Scientist: The surface this nanobody covers is part helix, part strand, on acylphosphatase from Candidatus Micrarchaeota.

The target sequence is MVFAIHIQVFGAVQGVFFRANTQAMASKLNLVGWVTNKKDGSVEILAEGSRSSLEKLLEWCYHGPENAHVKELEFAWVEPKNNSKEFSVIR

The starting binder is EVQLVESGGGLVQTGDSLRLSCAASGSTLPLLMMAWFRQAPGKQRELVARVLLAGITHYADFAKVRFTISRDTAKQTVYLQMSSLRPEDTAVYYCAVVNGAGKYWGQGTQVTVSS

This is the structural model for those sequences.
Amino acid sequence: MVFAIHIQVFGAVQGVFFRANTQAMASKLNLVGWVTNKKDGSVEILAEGSRSSLEKLLEWCYHGPENAHVKELEFAWVEPKNNSKEFSVIR
Amino acid sequence: EVQLVESGGGLVQTGDSLRLSCAASGSTLPLLMMAWFRQAPGKQRELVARVLLAGITHYADFAKVRFTISRDTAKQTVYLQMSSLRPEDTAVYYCAVVNGAGKYWGQGTQVTVSS
Repeated sequence: MVFAIHIQVFGAVQGVFFRANTQAMASKLNLVGWVTNKKDGSVEILAEGSRSSLEKLLEWCYHGPENAHVKELEFAWVEPKNNSKEFSVIR
Repeated sequence: EVQLVESGGGLVQTGDSLRLSCAASGSTLPLLMMAWFRQAPGKQRELVARVLLAGITHYADFAKVRFTISRDTAKQTVYLQMSSLRPEDTAVYYCAVVNGAGKYWGQGTQVTVSS
């Protein structure tokens, strides 16, 4: 069964390879979707796949790459769009 | 429904130590993250520390030296050991946890540090 999660990560999270590392982690977990930087300084993620893989991605996002400093994270389960074939860095 | 019970707050003097505890119950899913936040009157709530299911910890800058977060997975309990307390640590301290279903908050426990 396919699930979808929307995640927004706040803190010192841009300019630290957060997006590239998210893409690498999501690909290892067989997730599809995207990650992007937002104008407010946050990182936004939409990921689709198995529930267990999405929970692993969520836990990883609280840590992030070595130089990231995650202050806060918001997430919600959303309806899968089922229109992605890979996990992309966008914008 | 996840229920959180904080304890260990109180009135102490500058230089004292306190240990906060937060017991979580009712989660049928693993607790991916457990954390302490604090909010002083008129200020925004801020992260103090968090610990992930994998054991990785993160601390706010003000907490790195004086506070230690730990969790007991068997008891589903998170602790905050606070040492060398200062009046600026006075706040309501909130426990927060995340499982795969959502984020849950405790009611808070007051810590007051007198000079």

Numbering runs sequentially along each chain, without an antibody scheme. What lies on that surface?

Colleague: The target presents R51, E55, L58, E59, Y62 and H63 on the helical side, with V70 to L73, F75 and W77 on the strand side. Every structure here is predicted, and every verdict on binding is calculated from those structures rather than measured. We compare each variant with the incumbent, the best design so far.

Scientist: What does R50K+H58Y do in CDR2?

Colleague: Predicted affinity is far lower. Originally, binder R50 lies against target Y62 and V70 and hydrogen-bonds to their backbone, while binder H58 hydrogen-bonds to target H63. The variant has no reliable placement. Lysine may not reproduce arginine's spread of hydrogen-bond donors, but the tyrosine could also be responsible.

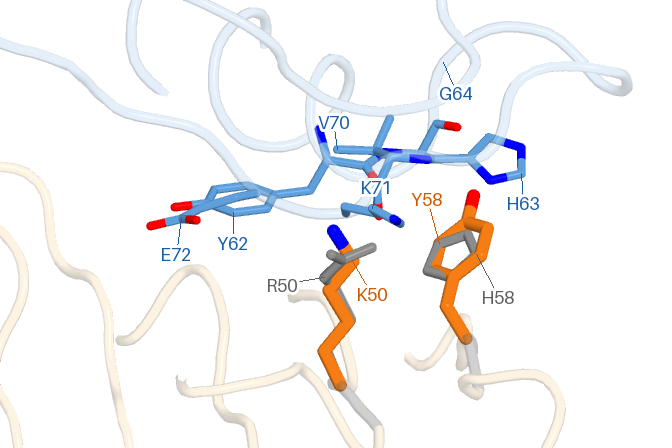
R50K+H58Y laid onto the earlier pose near target Y62, H63 and V70, with old side chains gray, new ones orange and target residues blue. In every panel, a dashed line is a polar contact in that particular model; some don't hold up in repeat predictions, and the text doesn't count them.

Scientist: And L52R, in the same loop?

Colleague: It is predicted to bind much more weakly. Binder L52 rests against target E59 and Y62, and with arginine the docking becomes uncertain. Despite the nearby acid, this spot seems to suit a compact nonpolar side chain better than a long, charged one.

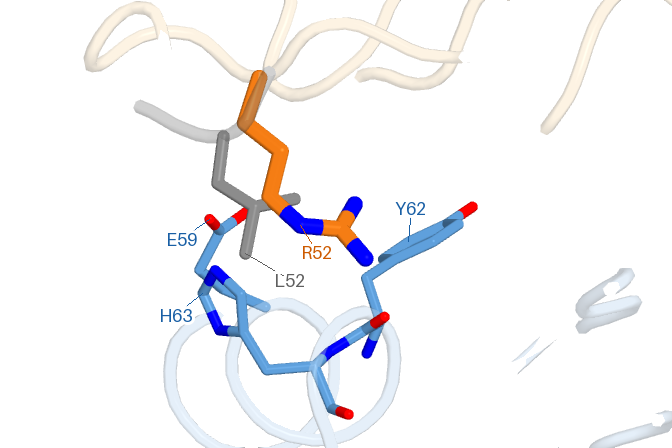
L52R beside target E59, Y62 and H63.

Scientist: How about M33L in CDR1?

Colleague: That ranks worse. Binder M33 touches target Y62, whereas the leucine variant yields no dependable complex. Both are hydrophobic, so methionine's flexible, unbranched shape may be what fits the ring.

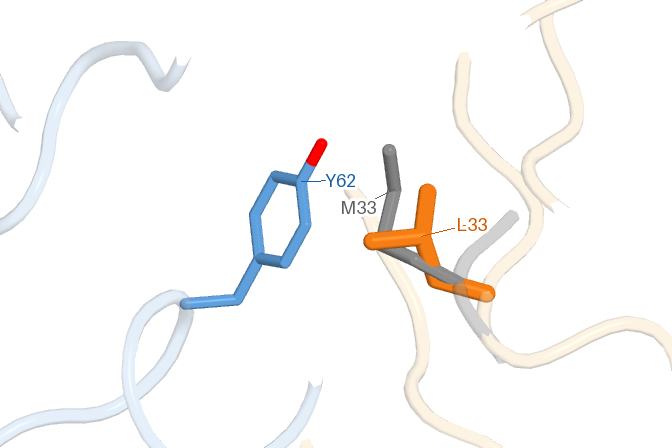
M33L beside target Y62.

Scientist: What about I56L in CDR2?

Colleague: Predicted affinity is essentially unchanged. Either side chain leans on target H63. Binder H58 loses its contacts with that histidine at no evident cost, and the starting design remains the incumbent.

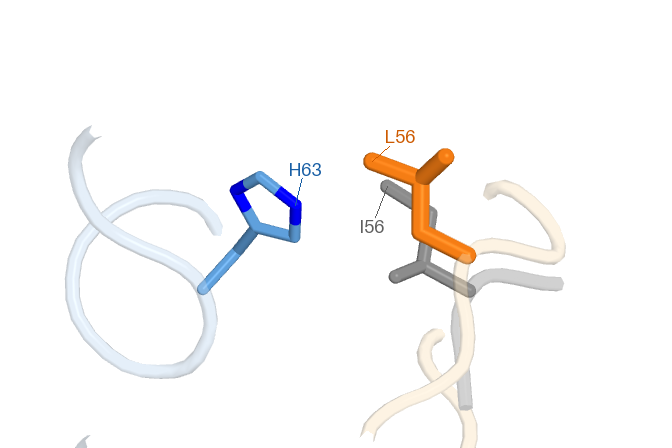
I56L beside target H63.

Scientist: Suppose we pair CDR1 and CDR3 mutations, M33F+G100I?

Colleague: The pair is computed to be highly unfavorable. In the incumbent, binder M33 meets target Y62, and the backbone of binder G100 hydrogen-bonds to target R51 and W77. The variant has no trustworthy pose. A rigid ring or a branched side chain might disturb those contacts, but we cannot separate the two.

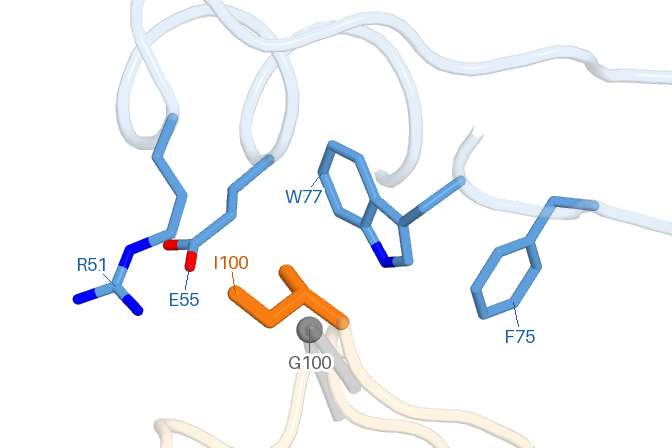
G100I near target R51, E55, F75 and W77.

Scientist: How does L52I+G100Q fare?

Colleague: It ranks far worse, with no convincing binding arrangement. Isoleucine branches closer to the backbone than leucine, which could spoil the fit against target E59 and Y62. Glutamine also adds bulk where glycine approaches target R51 and W77, so the cause stays open.

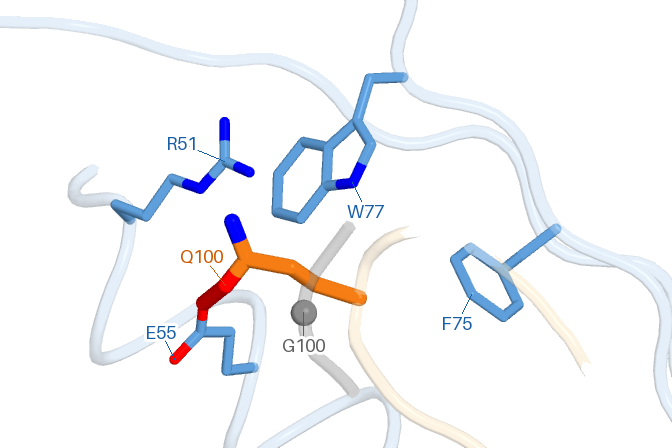
G100Q near target R51, E55, F75 and W77.

Scientist: And R50H+G100P?

Colleague: That is predicted to diminish binding sharply, and the complex is poorly defined. Histidine may be too short to reach the backbone of target Y62 and V70. Proline restricts the loop and lacks the backbone NH that glycine can donate. Either could matter.

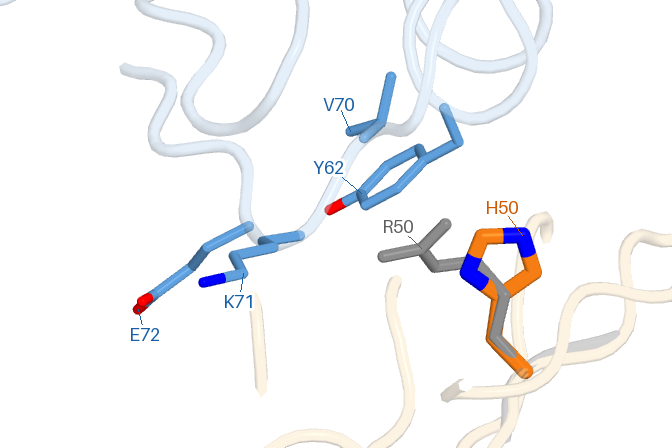
R50H laid onto the earlier pose near target Y62, V70, K71 and E72.

Scientist: What happens with L52R+A54Y?

Colleague: Again, predicted affinity is much lower. Binder A54 normally hydrogen-bonds through its backbone to target E59, but this variant cannot be placed with confidence. L52R alone already does comparable damage, so we learn little about tyrosine.

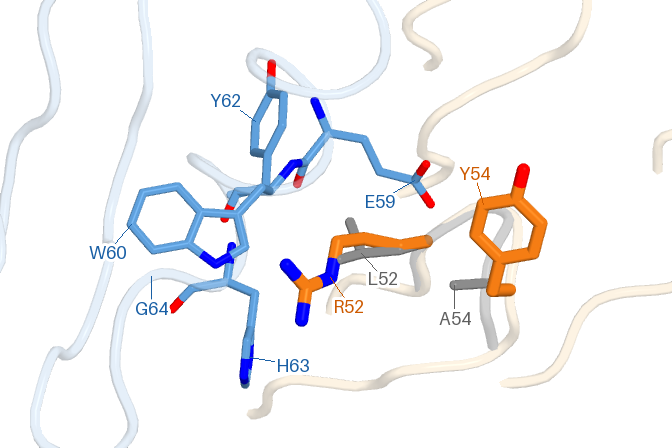
L52R+A54Y laid onto the earlier pose near target E59, Y62 and H63.

Scientist: What does M33K+L52H give?

Colleague: It is computed to be strongly unfavorable, and no credible pose emerges. Both original side chains touch target Y62. Making them polar plausibly removes the ring's hydrophobic cover, though their separate effects are unknown.

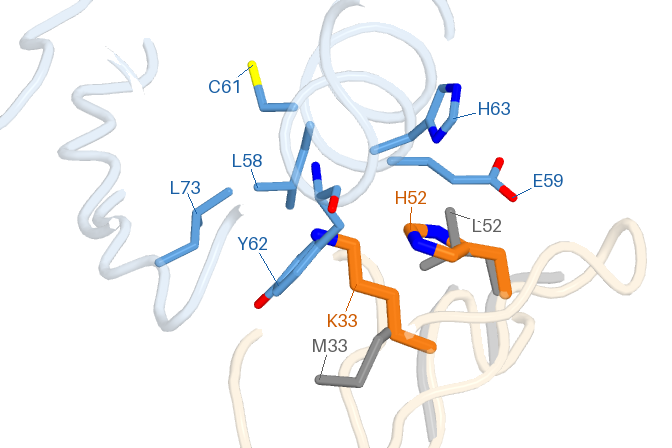
M33K+L52H laid onto the earlier pose near target L58, E59 and Y62.

Scientist: How about L53A+G100L, in CDR2 and CDR3?

Colleague: It ranks about level, so the incumbent stays. Binder A53 keeps the backbone hydrogen bond to target E59, which needs no leucine side chain. Binder L100 nestles against target R51, E55 and W77, retaining the backbone bond to W77 but losing the one to R51. Elsewhere, binder L32 gains contact with target E55 and binder I56 leaves target H63. Gains and losses may cancel, but position 100 can evidently hold a side chain.

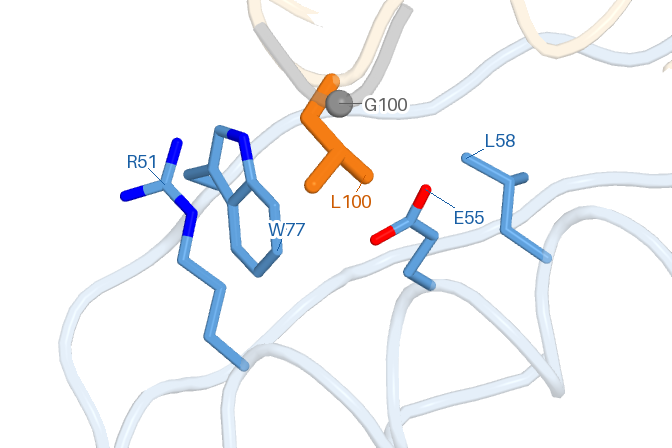
G100L among target R51, E55, L58 and W77.

Scientist: And A101N+K103Q in CDR3?

Colleague: Predicted binding hardly moves, and neither mutation is kept. Binder A101 only grazes target R51 and W77, while asparagine hydrogen-bonds to R51. At binder position 103, faint contact with target E72 through F75 becomes faint contact with Y62 and L73. An added hydrogen bond need not bring a net gain, perhaps because water competes for it.

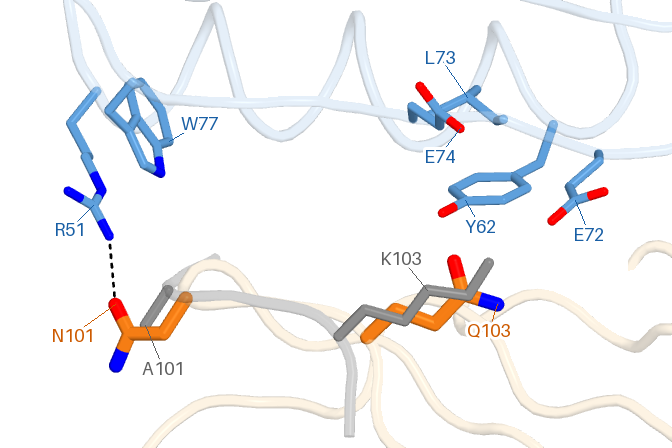
A101N+K103Q near target R51, Y62, L73 and W77.

Scientist: What about M33W+G100W?

Colleague: This variant is predicted to bind far more weakly, with an unresolved pose. The largest side chain now replaces methionine against target Y62 and glycine beside target R51 and W77. Crowding at either site is plausible.

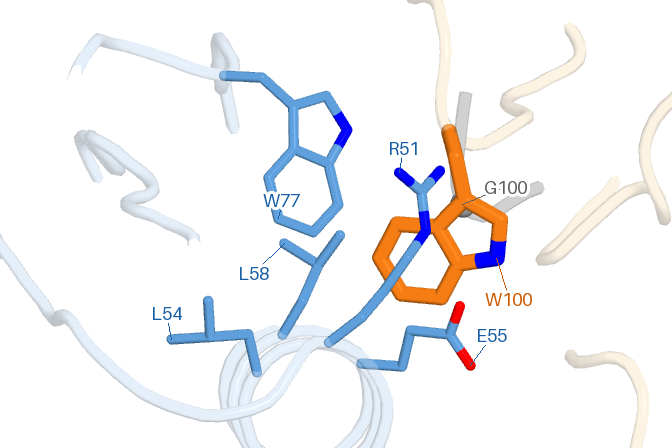
G100W near target R51, E55, L58 and W77.

Scientist: How does L31F+A54S do, in CDR1 and CDR2?

Colleague: It is predicted to boost binding and becomes the incumbent. Binder S54 keeps the backbone hydrogen bond to target E59 and adds another through its hydroxyl, a good partner for a carboxylate. Neither leucine nor phenylalanine at binder position 31 makes consistent target contact. Serine offers the more visible explanation, but an indirect contribution from phenylalanine remains possible.

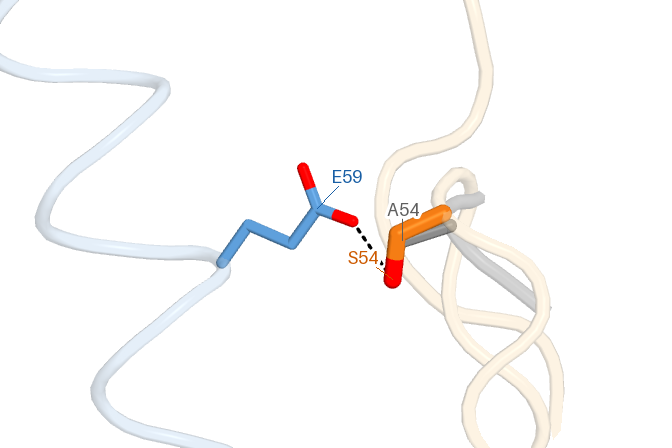
A54S beside target E59.

Scientist: On that background, what does L32I+G100Y do?

Colleague: Predicted affinity is lower, so both are dropped. Leucine and isoleucine at binder position 32 each touch target L58. Binder Y100 lies against target E55 and keeps the backbone bond to W77, but loses the one to R51. The level-ranking L53A+G100L variant loses that bond too, so the contacts don't fully explain the decline.

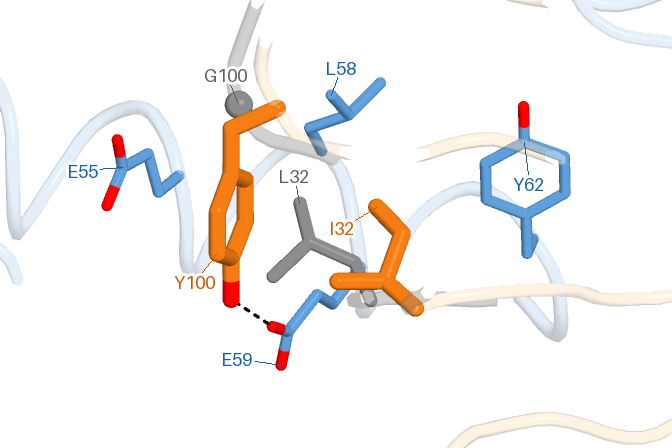
L32I+G100Y near target E55, L58, E59 and Y62.

Scientist: And H58N alone, in CDR2?

Colleague: It ranks better and takes over as incumbent. In the design carrying L31F+A54S, binder H58 no longer has a stable target contact, while N58 hydrogen-bonds to target H63. The smaller polar side chain probably meets that ring at a more suitable distance and angle.

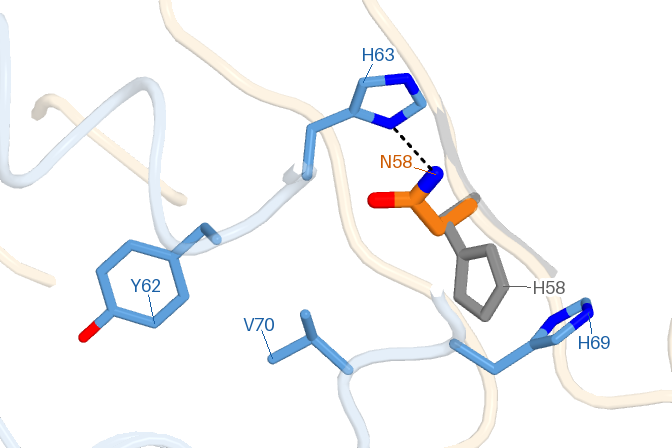
H58N near target Y62, H63, H69 and V70.

Scientist: What does N58D+G100S do from there?

Colleague: It is predicted to bind more tightly, and both mutations are kept. Binder D58 preserves the hydrogen bond to target H63 and also sits snugly against it; a carboxylate is a good acceptor for histidine. Binder S100 gives up the backbone bond to target R51 and retains the one to W77, while touching and hydrogen-bonding to target E55. Either mutation, or both, could supply the gain.

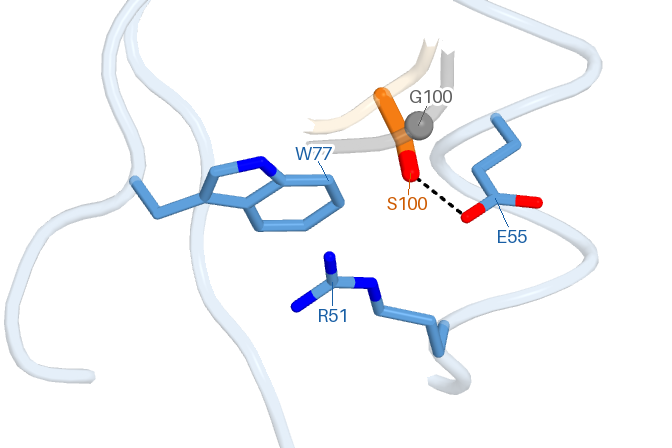
G100S among target R51, E55 and W77.

Scientist: Which design comes out best overall?

Colleague: That one, carrying L31F+A54S+H58D+G100S relative to the start. It ranks far better than the starting design, and its predicted interface is confident.

Its sequence is EVQLVESGGGLVQTGDSLRLSCAASGSTLPFLMMAWFRQAPGKQRELVARVLLSGITDYADFAKVRFTISRDTAKQTVYLQMSSLRPEDTAVYYCAVVNSAGKYWGQGTQVTVSS

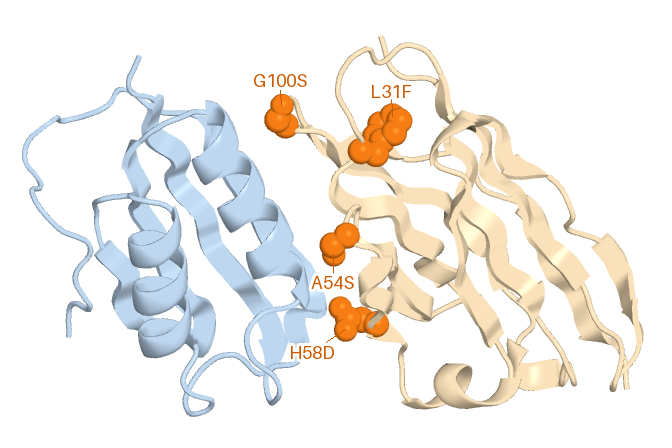
The final complex, with the target pale blue, the binder pale orange and side chains that differ from the start as orange spheres.

Scientist: So what does this target want from a binder?

Colleague: The predictions favor nonpolar cover along the helix and adjoining strand: binder L32 on target L58, M33 on Y62, L52 on E59, I56 on H63, and V98 on Y62 and F75. They also favor binder R50 reaching the backbone of target Y62 and V70. In the best design, binder K103 additionally bonds to the backbone of target L73.

Around that core, they favor small polar side chains with a partner in reach: binder S54 for target E59, D58 for H63 and S100 for E55, although each arrives alongside another mutation. Backbone hydrogen bonds complete the interface, from binder positions 53 and 54 to target E59 and from position 100 to target W77.

They argue against replacing binder M33, R50 or L52. Every variant doing so ranks worse, though only M33L and L52R appear alone. Aromatic residues at position 100 also look unpromising, on the evidence of paired mutations only.